Side-chain swaps in a nanobody against UPF0235 protein CRD36_13150

The target was UPF0235 protein CRD36_13150 from Alphaproteobacteria: MPLTPQEKGVRLAIRLTPKASKNGFGAVEQTADGGAQVKAYVTTVPEDGKANKSLIKLLSKALKIPASQISVASGQTNRNKQILFDGAPDELMRRLGHWIEDLTP

The starting nanobody, numbered sequentially rather than by an antibody scheme: QVQLVESGGGLVQAEGSLRLSCLVSGDVSSSDLMGWYRQAPGKQREFVARIIGDRYIDYADSVRGRFTISKDNSKKTLYLQMGSLQPEDTAVYYCRLLYRGFYWGQGTQVTVSS

Folding the sequences together gives this model.
Amino acid sequence: MPLTPQEKGVRLAIRLTPKASKNGFGAVEQTADGGAQVKAYVTTVPEDGKANKSLIKLLSKALKIPASQISVASGQTNRNKQILFDGAPDELMRRLGHWIEDLTP
Amino acid sequence: QVQLVESGGGLVQAEGSLRLSCLVSGDVSSSDLMGWYRQAPGKQREFVARIIGDRYIDYADSVRGRFTISKDNSKKTLYLQMGSLQPEDTAVYYCRLLYRGFYWGQGTQVTVSS
């Protein structure tokens, strides 16, 4: 499960691929430790946090959540990232859960 | 390998009830996201209900208050209790599960007669 509820929000596990041919999201994949993450692709370079900024914009657009409520909680320099969504955990779990299911028809 | 097998479908009169079951077989120690979808003839598959872990439950507006999703982890079974059934609920119902990716069952037919 790539989603983890928190007291003031939800964490989303992402594997980010920078310098991709196009922006988008892929399937949920299992990690080596038995966890799960959503694949994400941005066309921007990884340097100077540019890929992280593009990822936040992509998530903001896809989920219709203001970018100010989205941050990189861990993995700023790692392709495996934990993204924090600030807000009501029950509503965010519902919205992100629905979104994750829509990524794989 | 994971397999999903739905059961409990059938023919029922309007205002009737049915309980669908989805048996999860294979090497699955836990499933954190399970749900029900349905597809009526000539329509696209639509979301019905979802349970994440044991806590986060959501329903499509069209079934909220009439259907109840639940699961029994010891039996590896997901349930959909359907009440106040209407002809518009006629569809093939599919179980869905997230484990290493998404899995679909083969579906079970529910037919609600007027």

All structures and binding outcomes here were computed, and none was measured.

Where D32->W/L33->R/R50->S was made, predicted affinity fell sharply. The variant could not be placed reliably on the target. In the starting binder, D32 and L33 of CDR1 had rested on target M1, with L33 also reaching E101. R50 in CDR2 had lain along target helix residues G97, H98 and E101, hydrogen bonding to H98 and forming a salt bridge with E101. Serine has neither that reach nor that charge, a plausible cause, though the CDR1 swaps could also have contributed.

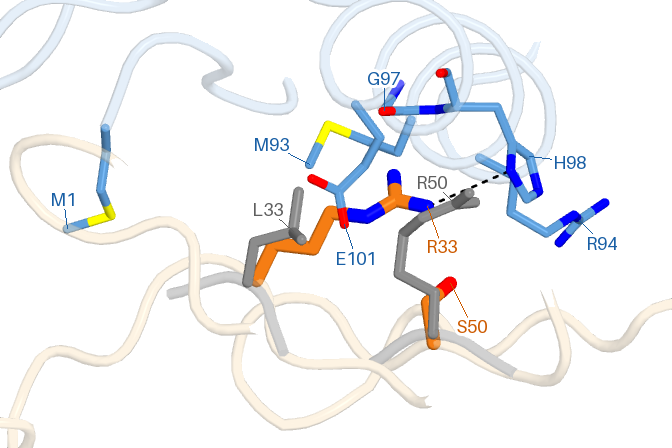
L33->R and R50->S near target M1, G97, H98 and E101, with old side chains gray, new ones orange and target residues blue. These views use one predicted model apiece and draw its polar contacts as dashes; the discussion ignores those that don't recur across predictions.

Given F102->A, modelled binding dropped. The phenylalanine in CDR3 had covered target V28, I100, E101 and T104, whereas alanine only grazed T104 and P105. Binder L98 also shifted from target V28 toward T104, and binder L33 picked up target G97. A methyl group was probably too small to fill the ring's space.

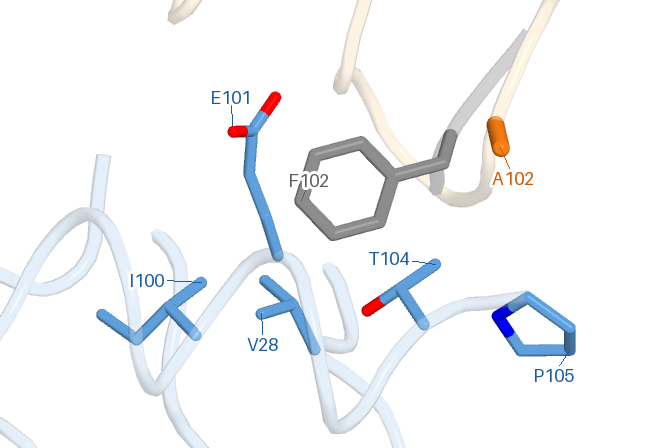
F102->A beside target V28, I100, E101, T104 and P105.

The binder bearing D32->N/L33->M/Y99->H was predicted to hold the target better than the parent sequence. Methionine 33 kept leucine's contacts with target M1 and E101 and extended to G97 and I100, as might suit a longer, flexible nonpolar chain. In CDR3, where Y99 had made no lasting contact, the backbone of H99 hydrogen bonded to the backbone of target M1. Binder N32 and I52 came away from that methionine, and binder R96 lost its salt bridge to target E101. No swap could be credited alone, and all three went forward as the new parent sequence.

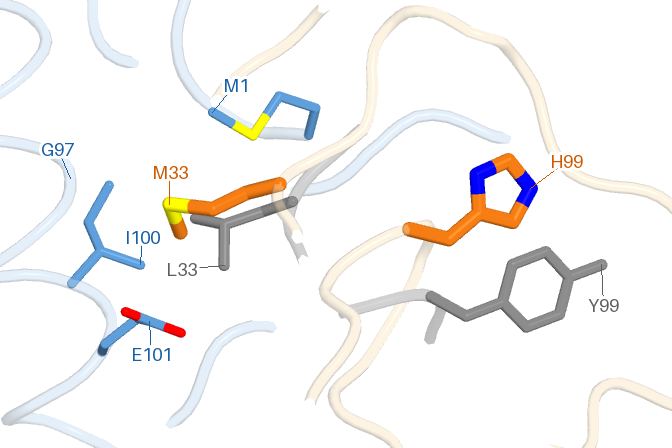
L33->M and Y99->H with target M1, G97, I100 and E101.

The computed affinity of the S31->G variant came out about even with the parent sequence. Serine and glycine at this CDR1 position both just brushed target M1, and binder I52 regained its contact there. The serine side chain seemed to contribute little, and the swap was not kept.

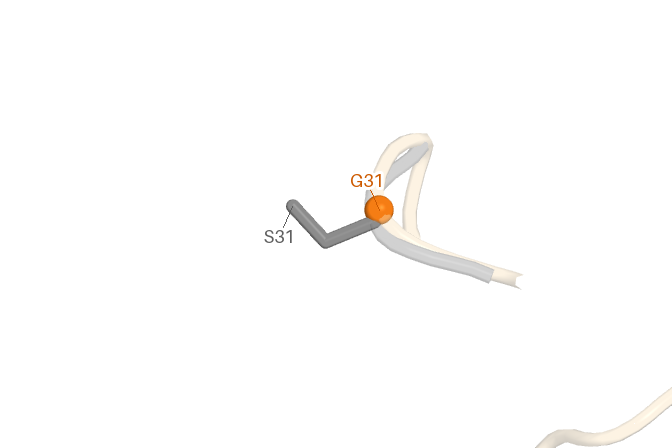
S31->G, with no target residue near enough to be drawn.

The M33->S/R50->Y/F102->H variant showed far poorer predicted binding. No dependable bound arrangement emerged. The swaps removed the methionine lying on target M1, G97, I100 and E101, the arginine paired with E101, and the phenyl ring over V28. Losing nonpolar bulk and positive charge around the same helix may have been too much, but the effects could not be separated.

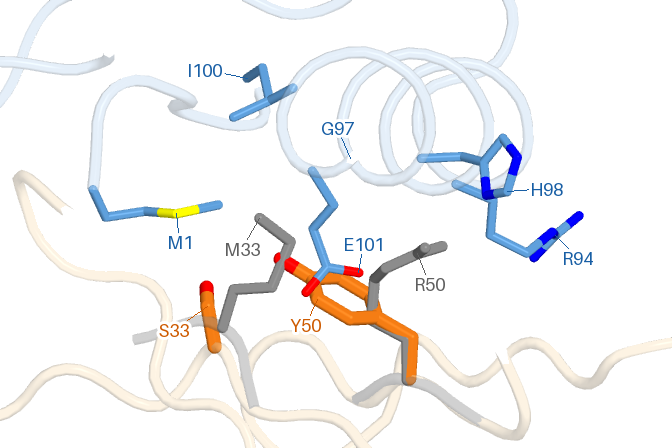
R50->Y and M33->S, laid onto the parent sequence's pose, near target M1, G97, H98 and E101.

With M33->Y/R96->L/H99->L, modelled affinity slipped a long way. Again the binder's position was uncertain. R96 in CDR3 had hydrogen bonded to the backbone of target E101 and T104, which a leucine side chain cannot do. A rigid tyrosine might also have fitted badly in methionine's place, and the fate of binder H99's backbone bond to target M1 was unknown.

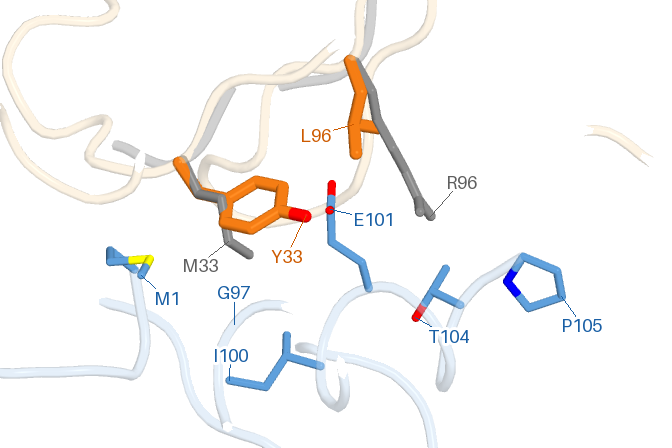
M33->Y and R96->L, laid onto the parent sequence's pose, near target M1, I100, E101 and T104.

Predicted binding stayed roughly level given F102->H alone. Histidine remained against target E101 and T104 but gave up V28 and I100, while binder R96 settled against target E101. Taken with the alanine result, this suggested that a flat ring mattered more here than a wholly nonpolar one. It also made H102 unlikely to be the sole cause of the earlier triple swap's decline. F102 was retained.

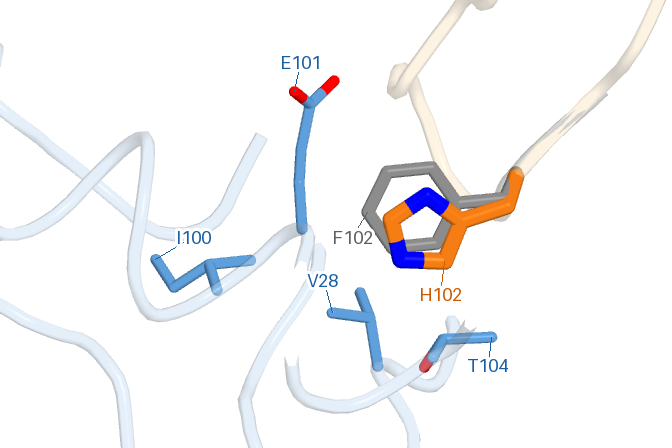
F102->H next to target V28, I100, E101 and T104.

The binder carrying R55->S was expected to stick about as well as the parent sequence. The CDR2 arginine had formed a salt bridge with target D90, and serine made no persistent contact. That ion pair was apparently dispensable, perhaps because water competes well for charges at the rim of an interface. The parent sequence was unchanged.

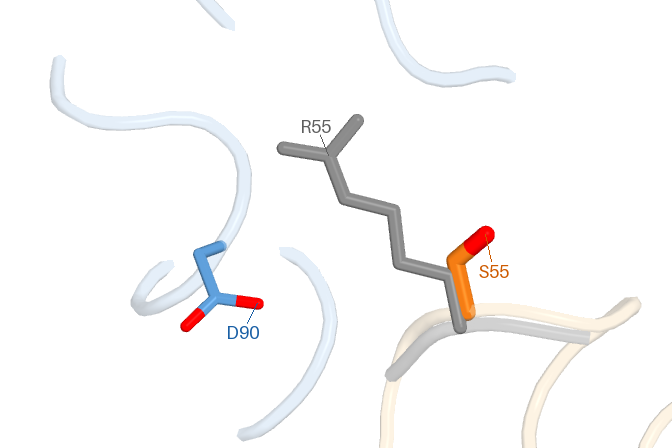
R55->S and target D90.

Set against the parent sequence, D58->I/L98->F/F102->Y came out far behind in predicted affinity. The swapped residues largely kept their partners: I58 in CDR2 still met target R94, and F98 in CDR3 still met M1, P2 and V28. Binder Y102 stayed on target V28, E101 and T104 and traded packing against I100 for a hydrogen bond to its backbone. Elsewhere, binder Y56 left target P5, and binder H99 lost its backbone bond to target M1. Larger rings may have nudged the binder out of position, or removing an acid beside target R94 may have hurt, but the contacts did not settle it.

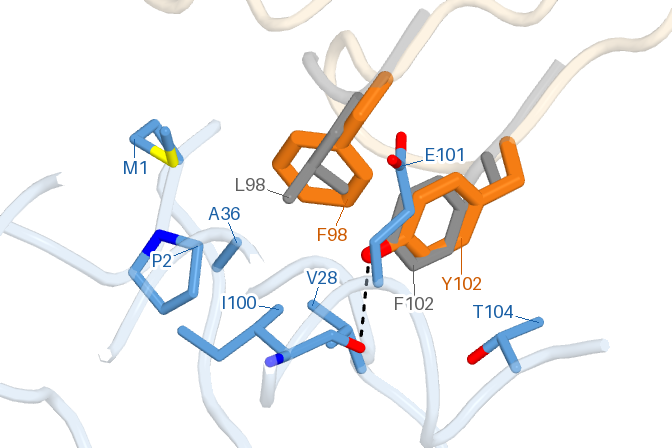
F102->Y and L98->F among target M1, P2, V28, I100, E101 and T104.

The R96->Y variant showed much weaker modelled binding. Tyrosine leaned on target E101 and hydrogen bonded to it, but arginine's bonds to the backbone of E101 and T104 were gone, as was the bond from binder R50 to target H98. Carbonyl oxygens at the end of a helix are good partners for a positive group with several hydrogen bond donors, and a lone hydroxyl was probably a poor substitute.

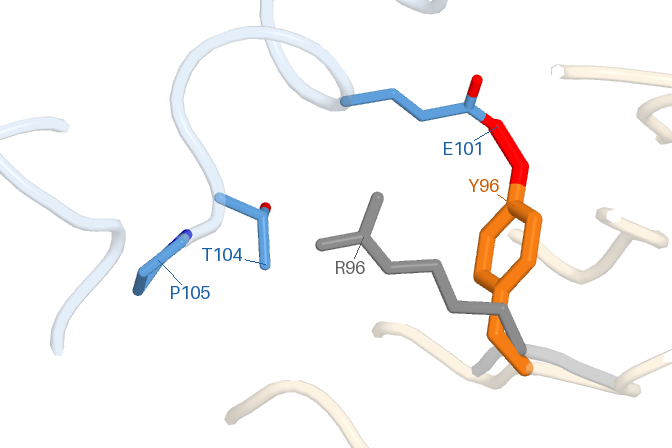
R96->Y beside target E101, T104 and P105.

Where L98->I was introduced, computed affinity dropped steeply. Leucine had nestled against target M1, P2 and V28, while isoleucine met E101 instead. Binder F102 lost target E101, and a new hydrogen bond from binder W104 to the backbone of target P105 did not make up the difference. The two side chains are equal in size, so the likely problem was shape, with isoleucine branching closer to the backbone.

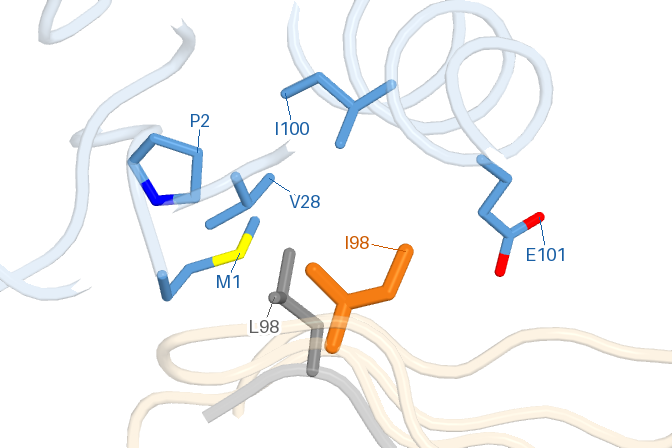
L98->I with target M1, P2, V28, I100 and E101.

Given S31->L, predicted binding declined. Serine had skimmed target M1, and leucine found no stable partner. Binder N32 and I52 moved against that methionine, while binder H99 lost its backbone bond to it. Since glycine had been tolerated, the bulky nonpolar chain may have disturbed how the loops received the target's N-terminus.

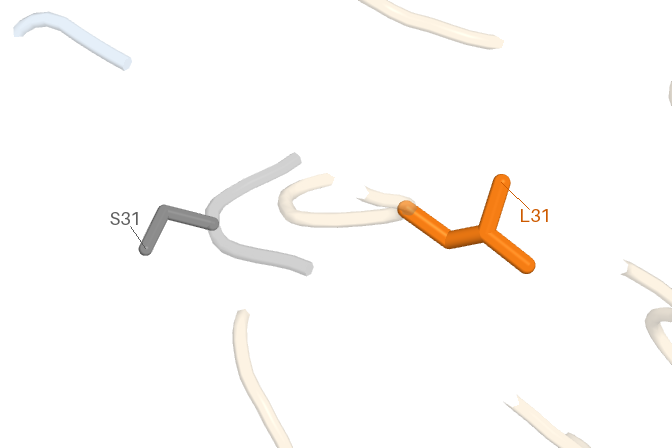
S31->L, with the old binder laid onto the new pose and no target residue close enough to be drawn.

The binder bearing G53->Q was modelled to bind more tightly than the parent sequence. Glycine at this CDR2 position had made no sustained contact, whereas glutamine hydrogen bonded to the backbone of target L3, in a strand. Binder L98 let go of target P2. The long side chain and its amide appear to have supplied an extra anchor, and this variant became the parent sequence.

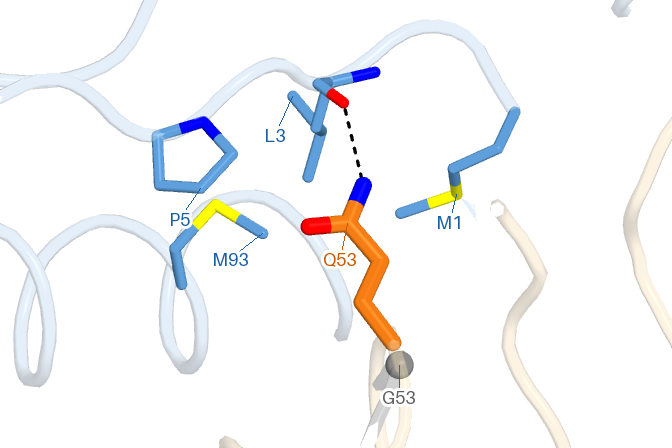
G53->Q near target M1, L3, P5 and M93.

The predicted affinity of S31->N was about even with that of the new parent sequence. Serine had lightly touched target M1 and L3, and asparagine sat more firmly on M1 with no evident benefit. Position 31 thus seemed to accept small or polar residues more readily than leucine. The swap was set aside.

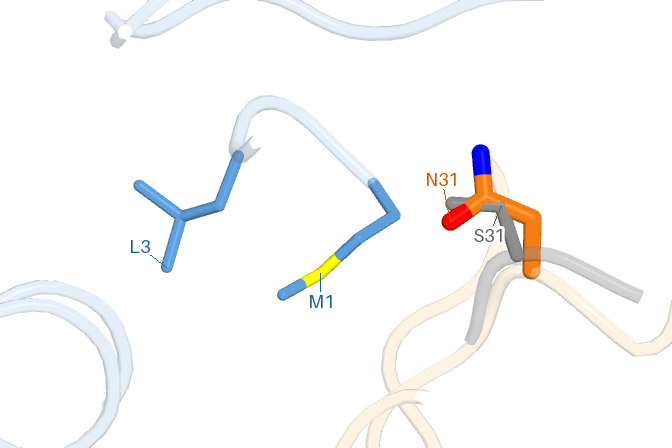
S31->N beside target M1 and L3.

The R50->A/Q53->N/Y56->S variant showed a large loss of computed binding. Its placement on the target was unreliable. All three swaps shortened CDR2 side chains that had engaged the target: R50 at G97, H98 and E101, Q53 at the L3 backbone, and Y56 across P5, D90 and M93. The loop probably lost much of its grip, although each swap's share was unknown.

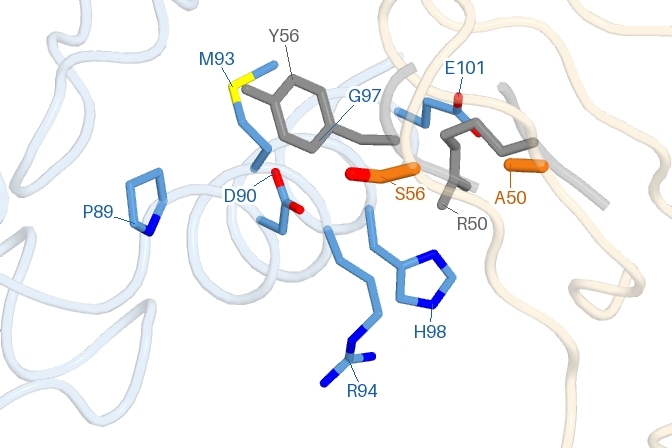
Y56->S and R50->A near target D90, M93, G97, H98 and E101.

With R50->K/R55->Q/R96->S, expected affinity fell markedly. Lysine 50 preserved the hydrogen bond to target H98 and the salt bridge to E101, but no longer packed against G97 or E101. Binder Q55 lost a faint contact with target D90, and binder S96 scarcely reached target E101, leaving arginine's backbone bonds unmade. Binder D58 gained a hydrogen bond to target H98, and binder F102 left target V28. The earlier single swaps made position 96 a likelier cause than 55, but a cost from the lysine could not be excluded.

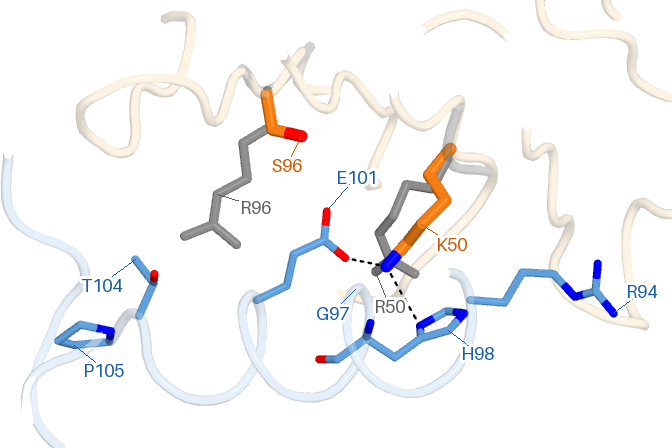
R50->K and R96->S near target G97, H98, E101 and T104.

Given Y56->R, modelled binding dropped heavily. The variant had no convincing bound position. Tyrosine had spread over target P5, D90 and M93. Although arginine could in principle pair with D90, the result suggested that this partly nonpolar patch needed the broad ring more than an opposite charge.

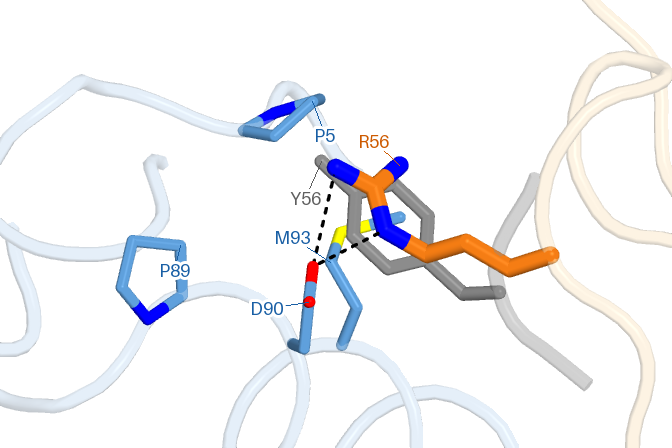
Y56->R beside target P5, P89, D90 and M93.

The best design overall carried D32->N/L33->M/G53->Q/Y99->H. It had a confidently modelled interface and was predicted to bind far better than the starting nanobody.

Its sequence was: QVQLVESGGGLVQAEGSLRLSCLVSGDVSSSNMMGWYRQAPGKQREFVARIIQDRYIDYADSVRGRFTISKDNSKKTLYLQMGSLQPEDTAVYYCRLLHRGFYWGQGTQVTVSS

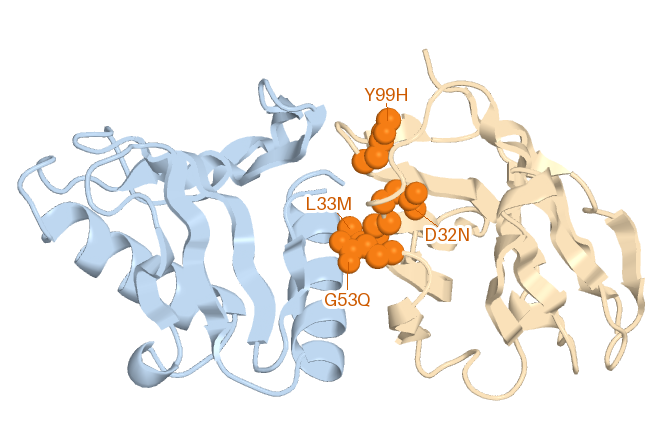
The whole final complex, with the target pale blue, the binder pale orange and the side chains that differ from the start as orange spheres.

The predictions favored a binder that gripped both the target's C-terminal helix and its N-terminus. On the helix, they favored binder R50 against target H98 and E101, and binder R96 donating hydrogen bonds to the backbone of target E101 and T104. Every variant that replaced either fared much worse, though only R96 was changed alone. In the final model, the binder's framework also joined in, with Y37 hydrogen bonded to target E101 and F47 resting on target H98.

Around that core, the predictions favored side chains of matching shape: leucine at binder 98 for target M1 and V28, a phenylalanine or histidine ring at binder 102 over target E101 and T104, and tyrosine at binder 56 over target P5 and M93. Glutamine at binder 53, reaching the target's L3 backbone, helped by itself, while binder N32, M33 and H99 were supported only as a set. Binder position 55 tolerated losing its charge, and position 31 accepted glycine, serine or asparagine. The choices to avoid, by these predictions, were leucine at 31, arginine at 56, tyrosine at 96, isoleucine at 98 and alanine at 102.